A minibinder against a bacterial Class I SAM-dependent RNA methyltransferase

The binder covered a largely hydrophobic surface of a bacterial Class I SAM-dependent RNA methyltransferase, formed by several strands and an adjoining helix and edged with charged side chains. No experiments were done, so every structure and outcome here is a computed prediction.

Target sequence: MLDAYSGVGLFGLTLAPRVARVIEIEENPDALQNAQTNAADLENLEFHLGRVEAILPTLKTKIDLALVDPPRAGMDRFALDALAAQEPRVLAYVSCDPATLARDAARLAQHGYALESVQPIDLFPQTYHIECVAAFRRAAV

Starting binder, 63 residues: MSELLEKMVKKFKENYPDGDKRGLILLNIFYIFFVEDGEITYEEFSKEIDERLEFFEKLKARQ

Predicted complex (target, then binder):
Amino acid sequence: MLDAYSGVGLFGLTLAPRVARVIEIEENPDALQNAQTNAADLENLEFHLGRVEAILPTLKTKIDLALVDPPRAGMDRFALDALAAQEPRVLAYVSCDPATLARDAARLAQHGYALESVQPIDLFPQTYHIECVAAFRRAAV
Amino acid sequence: MSELLEKMVKKFKENYPDGDKRGLILLNIFYIFFVEDGEITYEEFSKEIDERLEFFEKLKARQ
Repeated sequence: MLDAYSGVGLFGLTLAPRVARVIEIEENPDALQNAQTNAADLENLEFHLGRVEAILPTLKTKIDLALVDPPRAGMDRFALDALAAQEPRVLAYVSCDPATLARDAARLAQHGYALESVQPIDLFPQTYHIECVAAFRRAAV
Repeated sequence: MSELLEKMVKKFKENYPDGDKRGLILLNIFYIFFVEDGEITYEEFSKEIDERLEFFEKLKARQ
């Protein structure tokens, strides 16, 4: 499982018991240090300090499940292309900006990834929210 | 949203009324990765997600 733009690793570390390996990629050294500290009792974590577009092409591990939580600007186009080249079976995209999600979804479609669902995240139903979780899967041939 | 995921979202909001939206994000990621493709049943999802949310809350407290 890939956990890209992982921050302190909250999602990847929580899901680590369910998968064979979690690859954490984060460019903020303090955030990644916190993730490593929190992972002390876990044995299936791999930590990479750097930009997603720089790290993804260097990985030797096959990625079947990909989680991305990019900034409001969305994914760098080279990071997105490198992720698609890893051919994950499913991609979960955590978005805080629907415009950048739409742009990145269009580029993922060029790689054969269909946007299958978009789930708004709303703890309080009567408030406006732009945060969502999107699911992408490879379109059938 | 599937009927199963809707039930779990309602349960989360009832059990964690001051809960962090990141818990809802986690619930959705877990559903996408493991439940939607039929890798685990609803019963397995319901049991495991409670354990994941407890661990998640402990991680948040350590920051």

The binder's second helix lay across this surface, with Ile25, Leu26, Ile29 and Phe33 against nonpolar side chains. The loop after it faced target Arg89 and Arg137, and the third helix ran beside target Leu10 and Thr14. Each mutant was made from the current lead, initially the starting binder, and compared with it. All substitutions were in the binder.

The first mutant changed arginine 22 to glutamine in the second helix, where the arginine rested against target Leu10 and Phe11. Predicted binding was improved, and this became the current lead. Gln22 only grazed those residues, while binder Ile32 gained contact with target Ala92. Removing a charge from beside nonpolar groups may have helped.

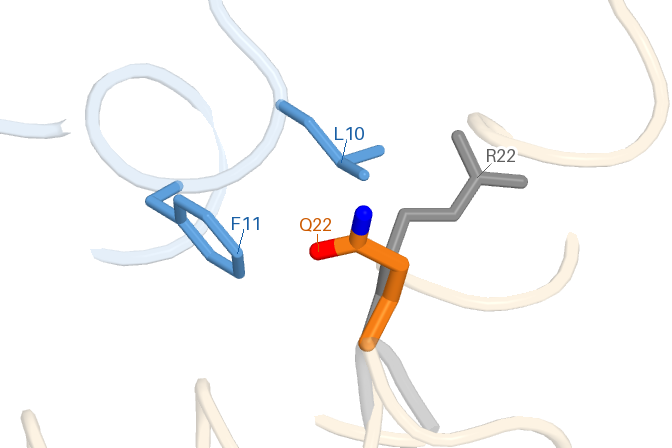
Arginine 22 to glutamine near target Leu10 and Phe11, with the old side chain gray, the new one orange and target residues blue. Here and below, any dashes link polar atoms that lie close in one sampled model; a bond that most other predictions lack is treated as absent in the text.

Lysine 13 to alanine, in the first helix, was paired with leucine 26 to tyrosine. The lysine touched target Leu123, and the leucine lay against target Phe11, Thr14 and Leu15. This mutant scored below the current lead. Ala13 had no lasting contact, whereas Tyr26 kept the leucine's partners. The lost contact or a bulky, polar ring in a leucine-sized space could have been responsible.

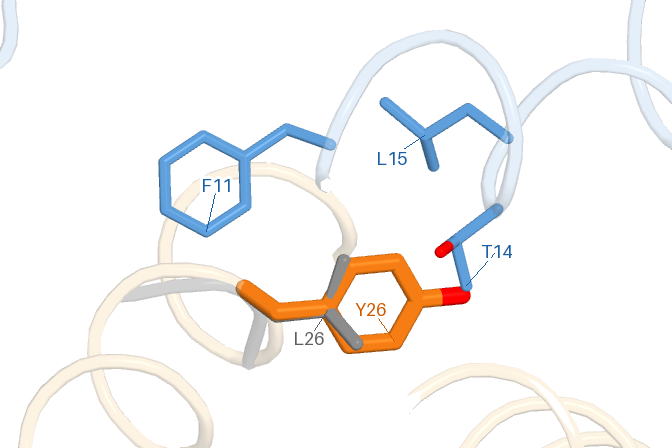
Leucine 26 to tyrosine with target Phe11, Thr14 and Leu15.

Phenylalanine 55 to tyrosine altered a third-helix ring that leaned on target Thr14. Predicted binding was unchanged, and the substitution was not kept. Tyr55 still met Thr14, suggesting that there was room for a hydroxyl but little use for it.

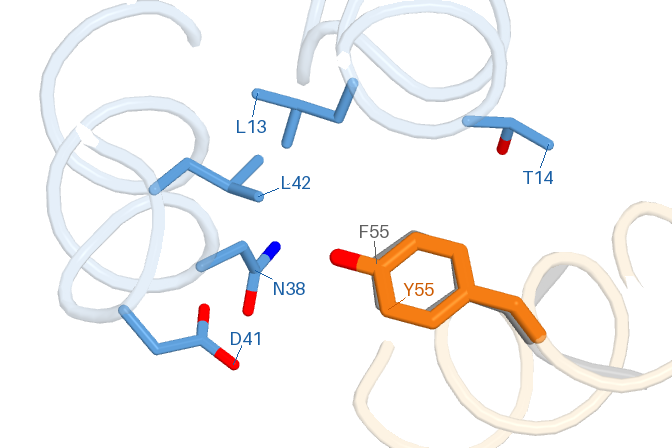
Phenylalanine 55 to tyrosine near target Leu13, Thr14 and Asn38.

Another mutant combined glutamine 22 to arginine with arginine 52 to leucine. Gln22 skimmed target Leu10 and Phe11, while Arg52 touched target Thr14 and Pro17 and hydrogen-bonded to the Thr14 backbone. The pair scored about level with the current lead and was set aside. Arg22 regained its original contacts, and Leu52 met only Thr14, without the hydrogen bond. Since reversing the earlier substitution carried no net cost, Leu52 may have compensated, though it was never tested alone.

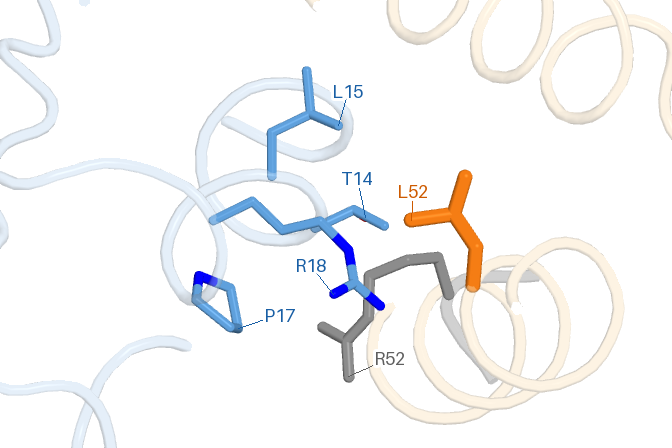
Arginine 52 to leucine near target Thr14, Leu15, Pro17 and Arg18.

Asparagine 15 to threonine, at a first-helix position with no persistent target contact, was tried with phenylalanine 55 to tyrosine, beside target Thr14. The predicted effect was neutral, and neither was retained. Thr15 also stayed clear of the target and Tyr55 kept its contact, so the interface probably differed little.

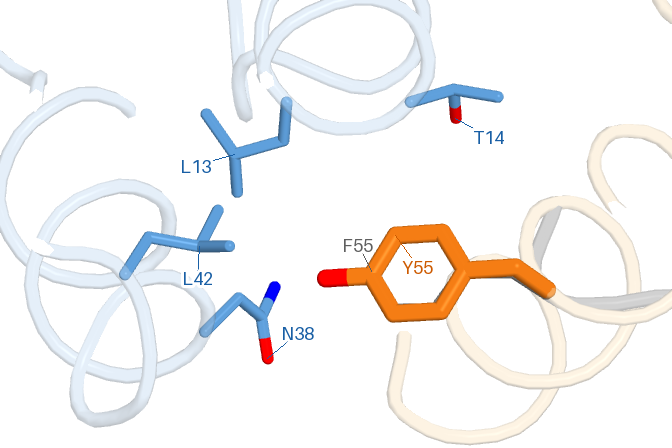
Phenylalanine 55 to tyrosine with target Leu13, Thr14, Asn38 and Leu42.

Aspartate 20 to serine and glutamate 39 to isoleucine both fell in loops. Asp20 brushed target Leu123, and Glu39 formed a salt bridge with target Arg89. Predicted binding stayed about the same, leaving the current lead in place. Ser20 still brushed Leu123, and Ile39 made only faint contact with Arg89. The salt bridge appeared dispensable, perhaps because binder Asp37 also paired with that arginine.

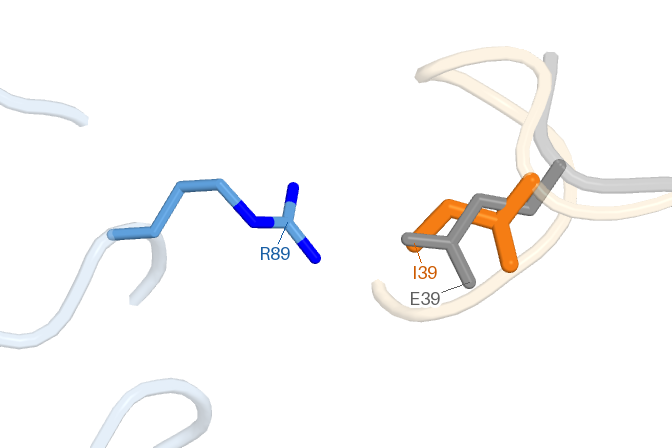
Glutamate 39 to isoleucine beside target Arg89.

Glutamine 22 to asparagine came with leucine 26 to methionine. The glutamine lightly touched target Leu10 and Phe11, and the leucine sat against target Phe11, Thr14 and Leu15. Predicted binding was weaker. Asn22 settled against Phe11 and Met26 kept the leucine's partners, so the contacts gave no clear explanation. Asparagine is a poorer helix former than glutamine, and methionine is more flexible than leucine; either might have mattered.

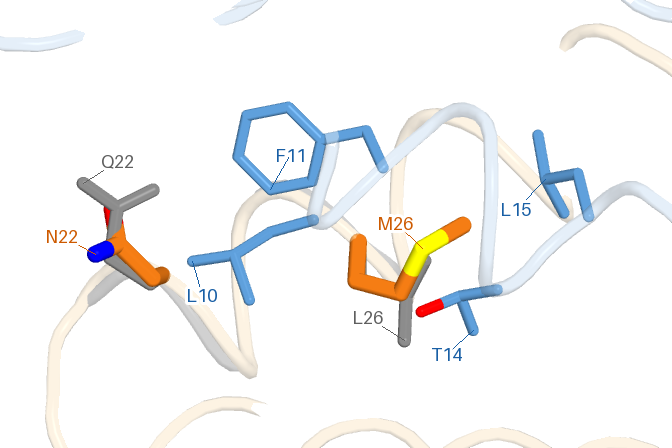
Leucine 26 to methionine and glutamine 22 to asparagine with target Leu10, Phe11, Thr14 and Leu15.

Leucine 24 to phenylalanine and isoleucine 32 to aspartate both lay in the second helix. Leu24 contacted target Ile121 and Leu123; Ile32 contacted target Ala92 and Ala135 and made a backbone hydrogen bond to target Arg137. The predicted effect was negative. Phe24 kept the leucine's partners, while Asp32 lost only Ala92. A carboxylate is costly to bury against a nonpolar strand surface, making Asp32 a plausible cause, although Phe24 could have contributed.

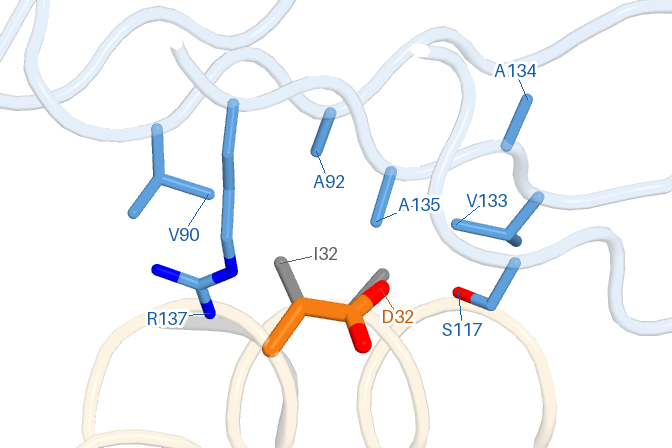
Isoleucine 32 to aspartate near target Ala92, Ala135 and Arg137.

Aspartate 20 to arginine was combined with glutamate 39 to asparagine, replacing the slight contact with target Leu123 and the salt bridge to target Arg89, respectively. The mutant scored below the current lead. Arg20 remained at the fringe of Leu123, and Asn39 lost touch with the target. The earlier Ile39 mutant had given up the same salt bridge at no net cost, so that loss seemed an insufficient explanation. The charge reversal at position 20 or altered loop preferences might have been involved.

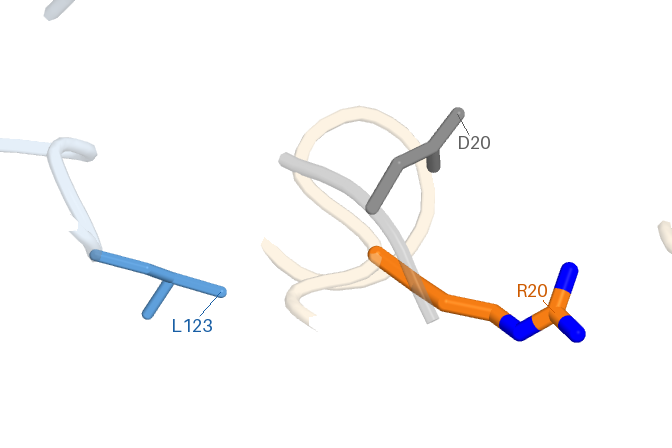
Aspartate 20 to arginine beside target Leu123.

Phenylalanine 30 to tyrosine accompanied aspartate 37 to glutamate. Phe30, in the second helix, touched target Leu15 and Arg18, and Asp37, in the following loop, formed salt bridges with target Arg89 and Arg137. Predicted binding was stronger, and both substitutions entered the current lead. Tyr30 retained only Leu15. Glu37 kept the salt bridges and also lay against Arg89 and target Val90. Its extra methylene may have improved the fit, though its effect was not separated from that of Tyr30.

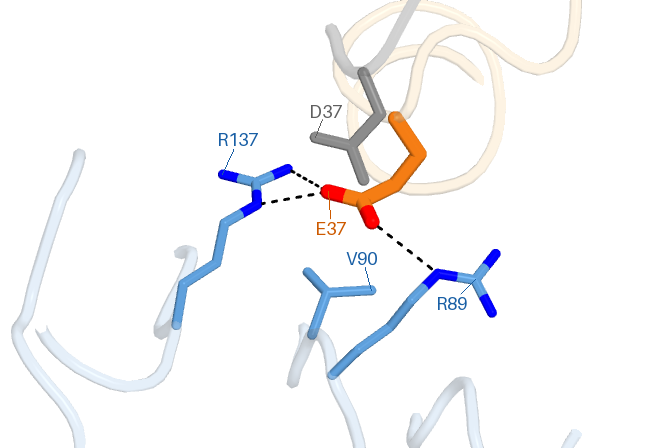
Aspartate 37 to glutamate with target Arg89, Val90 and Arg137.

Phenylalanine 55 to valine and leucine 59 to alanine shortened side chains on the third helix. Phe55 met target Thr14, and Leu59 met target Leu10, Leu13 and Asn38. Predicted binding was reduced. Val55 no longer reached the target, and Ala59 only just reached Leu10. The smaller residues probably left this nonpolar patch poorly covered.

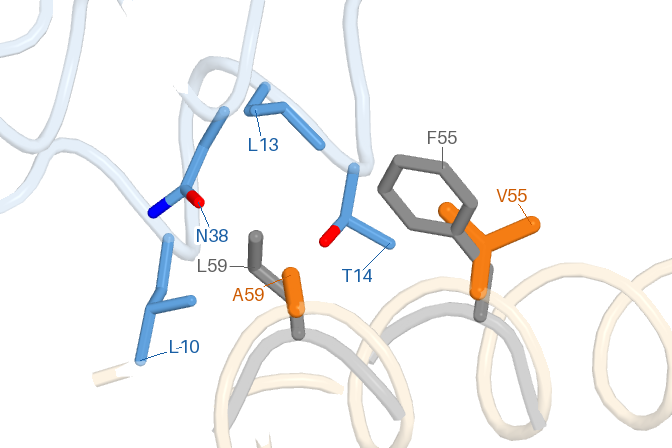
Leucine 59 to alanine and phenylalanine 55 to valine with target Leu10, Leu13, Thr14 and Asn38.

Leucine 24 to phenylalanine was next paired with phenylalanine 33 to tyrosine. Leu24 adjoined target Ile121 and Leu123, while Phe33 filled a pocket lined by target Met1, Leu15, Leu65, Ala66, Leu67, Val90 and Ala92. This mutant scored far below the current lead. Phe24 added contact with target Gln119. Tyr33 stayed in the pocket and hydrogen-bonded to the backbone of Ala66 and Leu67. Those bonds may not have repaid the cost of burying a hydroxyl in a tight, oily site, but Phe24 remained a possible contributor.

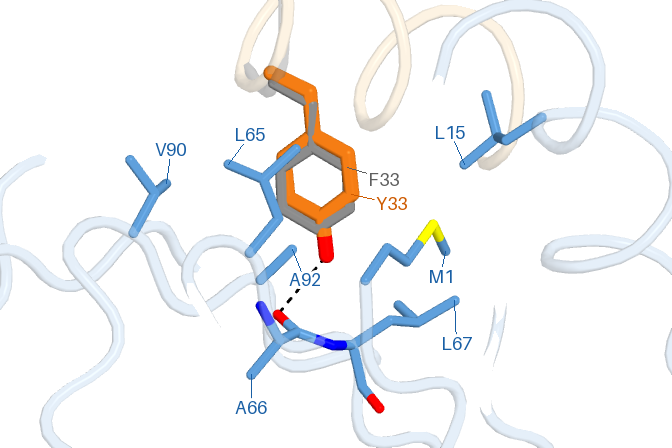
Phenylalanine 33 to tyrosine among target Met1, Leu15, Leu65, Ala66, Leu67, Val90 and Ala92.

Leucine 27 to isoleucine was tested with glutamate 36 to arginine. Leu27, in the second helix, made no regular target contact, and Glu36, in the loop, formed a salt bridge with target Arg137. The predicted effect was positive, and the double mutant became the current lead. Ile27 likewise stayed off the target. Arg36 formed a salt bridge with target Glu116, despite lying near the positive Arg137. Elsewhere, binder Leu5 gained contact with target Gln119, and binder Ile32 lost its backbone hydrogen bond. The new charge pair may have suited this mixed-charge edge better, although an indirect effect of Ile27 could not be excluded.

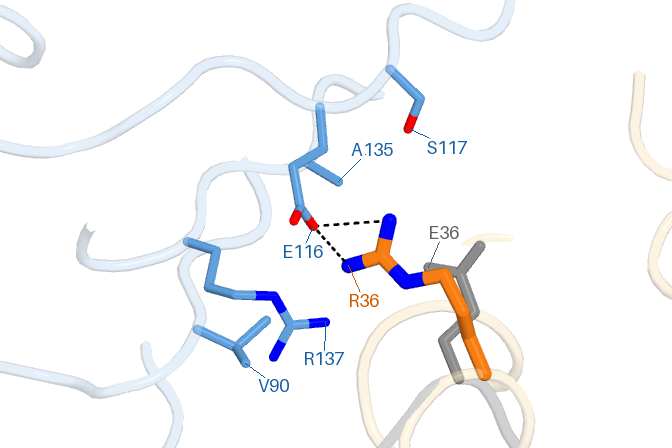
Glutamate 36 to arginine near target Glu116 and Arg137.

Lysine 10 to glutamate changed a first-helix residue away from the interface. It came with lysine 21 to alanine, where the lysine lay along target Ile121 and Leu123 and formed a salt bridge with target Glu131. Predicted binding was essentially unchanged, and the pair was dropped. Glu10 made no lasting contact, and Ala21 only grazed the lysine's partners. The salt bridge probably added little, as is common where water competes for the charges.

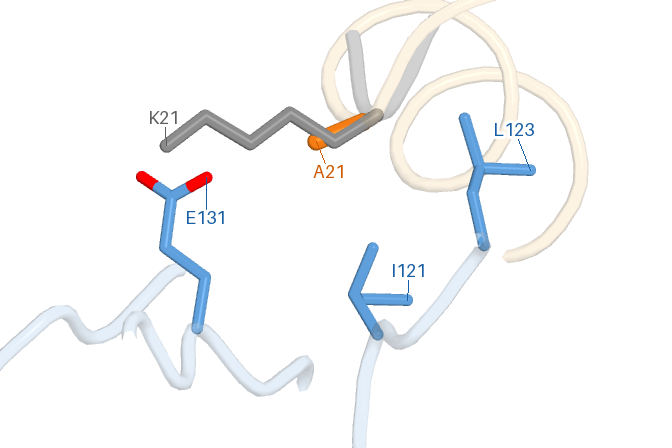
Lysine 21 to alanine with target Ile121, Leu123 and Glu131.

Leucine 24 to tyrosine, beside target Ile121 and Leu123, was joined by isoleucine 32 to valine, over target Ala92 and Ala135. The mutant scored on a par with the current lead and was not adopted. Tyr24 kept the leucine's partners, while Val32 kept only Ala135. Position 24 could apparently hold a ring. Valine gave up Ala92 just as aspartate had, hinting that nonpolar character mattered more than that contact.

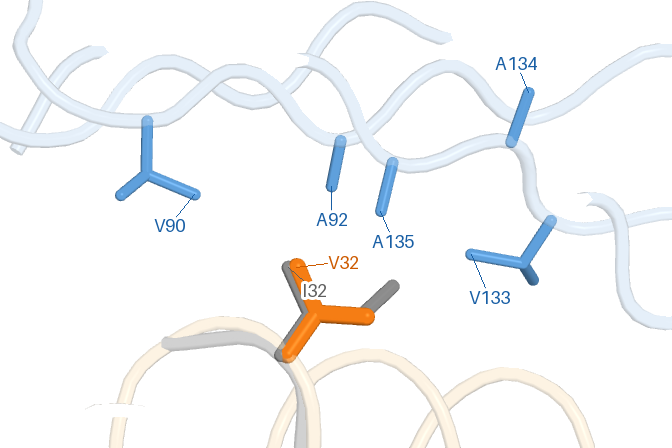
Isoleucine 32 to valine near target Val90, Ala92 and Ala135.

Leucine 5 to alanine was combined with phenylalanine 33 to tyrosine. Leu5, in the first helix, touched target Gln119, and Phe33 occupied the pocket around target Leu65, Leu67 and Val90. Predicted binding was weaker. Ala5 lost the contact, and Tyr33 again hydrogen-bonded to the backbone of target Ala66 and Leu67. Both Tyr33 mutants had now lost ground with different accompanying substitutions, which pointed to the buried hydroxyl without isolating it.

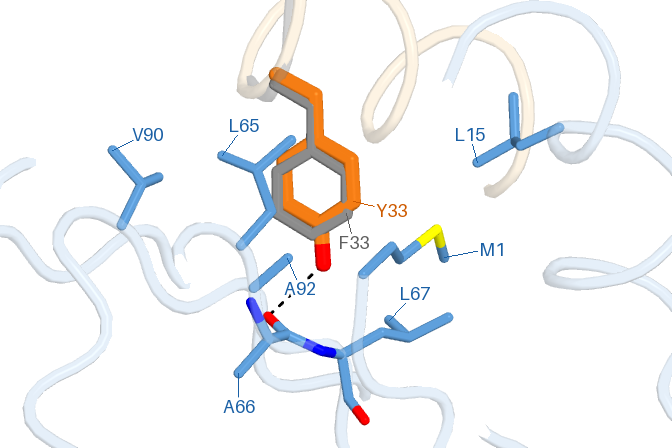
Phenylalanine 33 to tyrosine with target Leu65, Ala66, Leu67 and Val90.

The best design overall carried arginine 22 to glutamine, leucine 27 to isoleucine, phenylalanine 30 to tyrosine, glutamate 36 to arginine and aspartate 37 to glutamate. It scored far above the starting binder, and its interface was predicted with confidence.

Final binder: MSELLEKMVKKFKENYPDGDKQGLILINIYYIFFVREGEITYEEFSKEIDERLEFFEKLKARQ

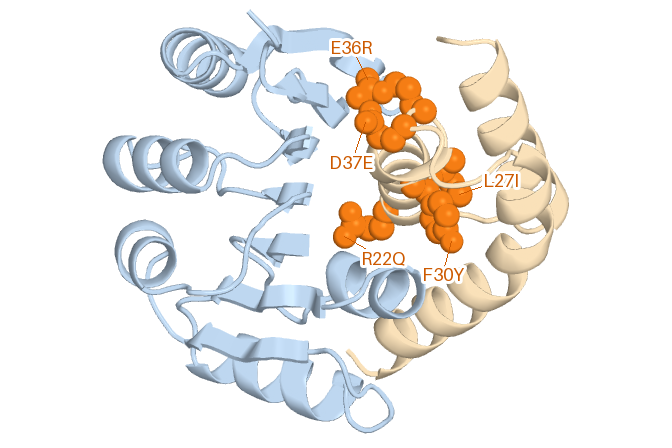
The final complex, with the target pale blue, the binder pale orange and side chains that differ from the start as orange spheres.

Overall, the predictions favored a hydrophobic second helix, with binder Phe33 in the pocket around target Leu65, Leu67 and Val90, Leu26 against target Phe11 and Leu15, and isoleucine or valine at 32 over target Ala135. Binder Ile25, Ile29, Phe34 and Phe56 also carried the interface but were never varied. The third helix did best with an aromatic residue at 55 and leucine at 59, covering target Leu10, Leu13 and Thr14.

At the rim, the predictions favored binder Gln22 near target Leu10, Glu37 between target Arg89 and Arg137, and Arg36 facing target Glu116, the latter two alongside Tyr30 and Ile27. The salt bridges from binder Lys21 and Glu39 appeared optional. Though the evidence came from paired substitutions, the changes to avoid were a hydroxyl at 33, a charge at 32, tyrosine or methionine at 26, and small side chains at both 55 and 59.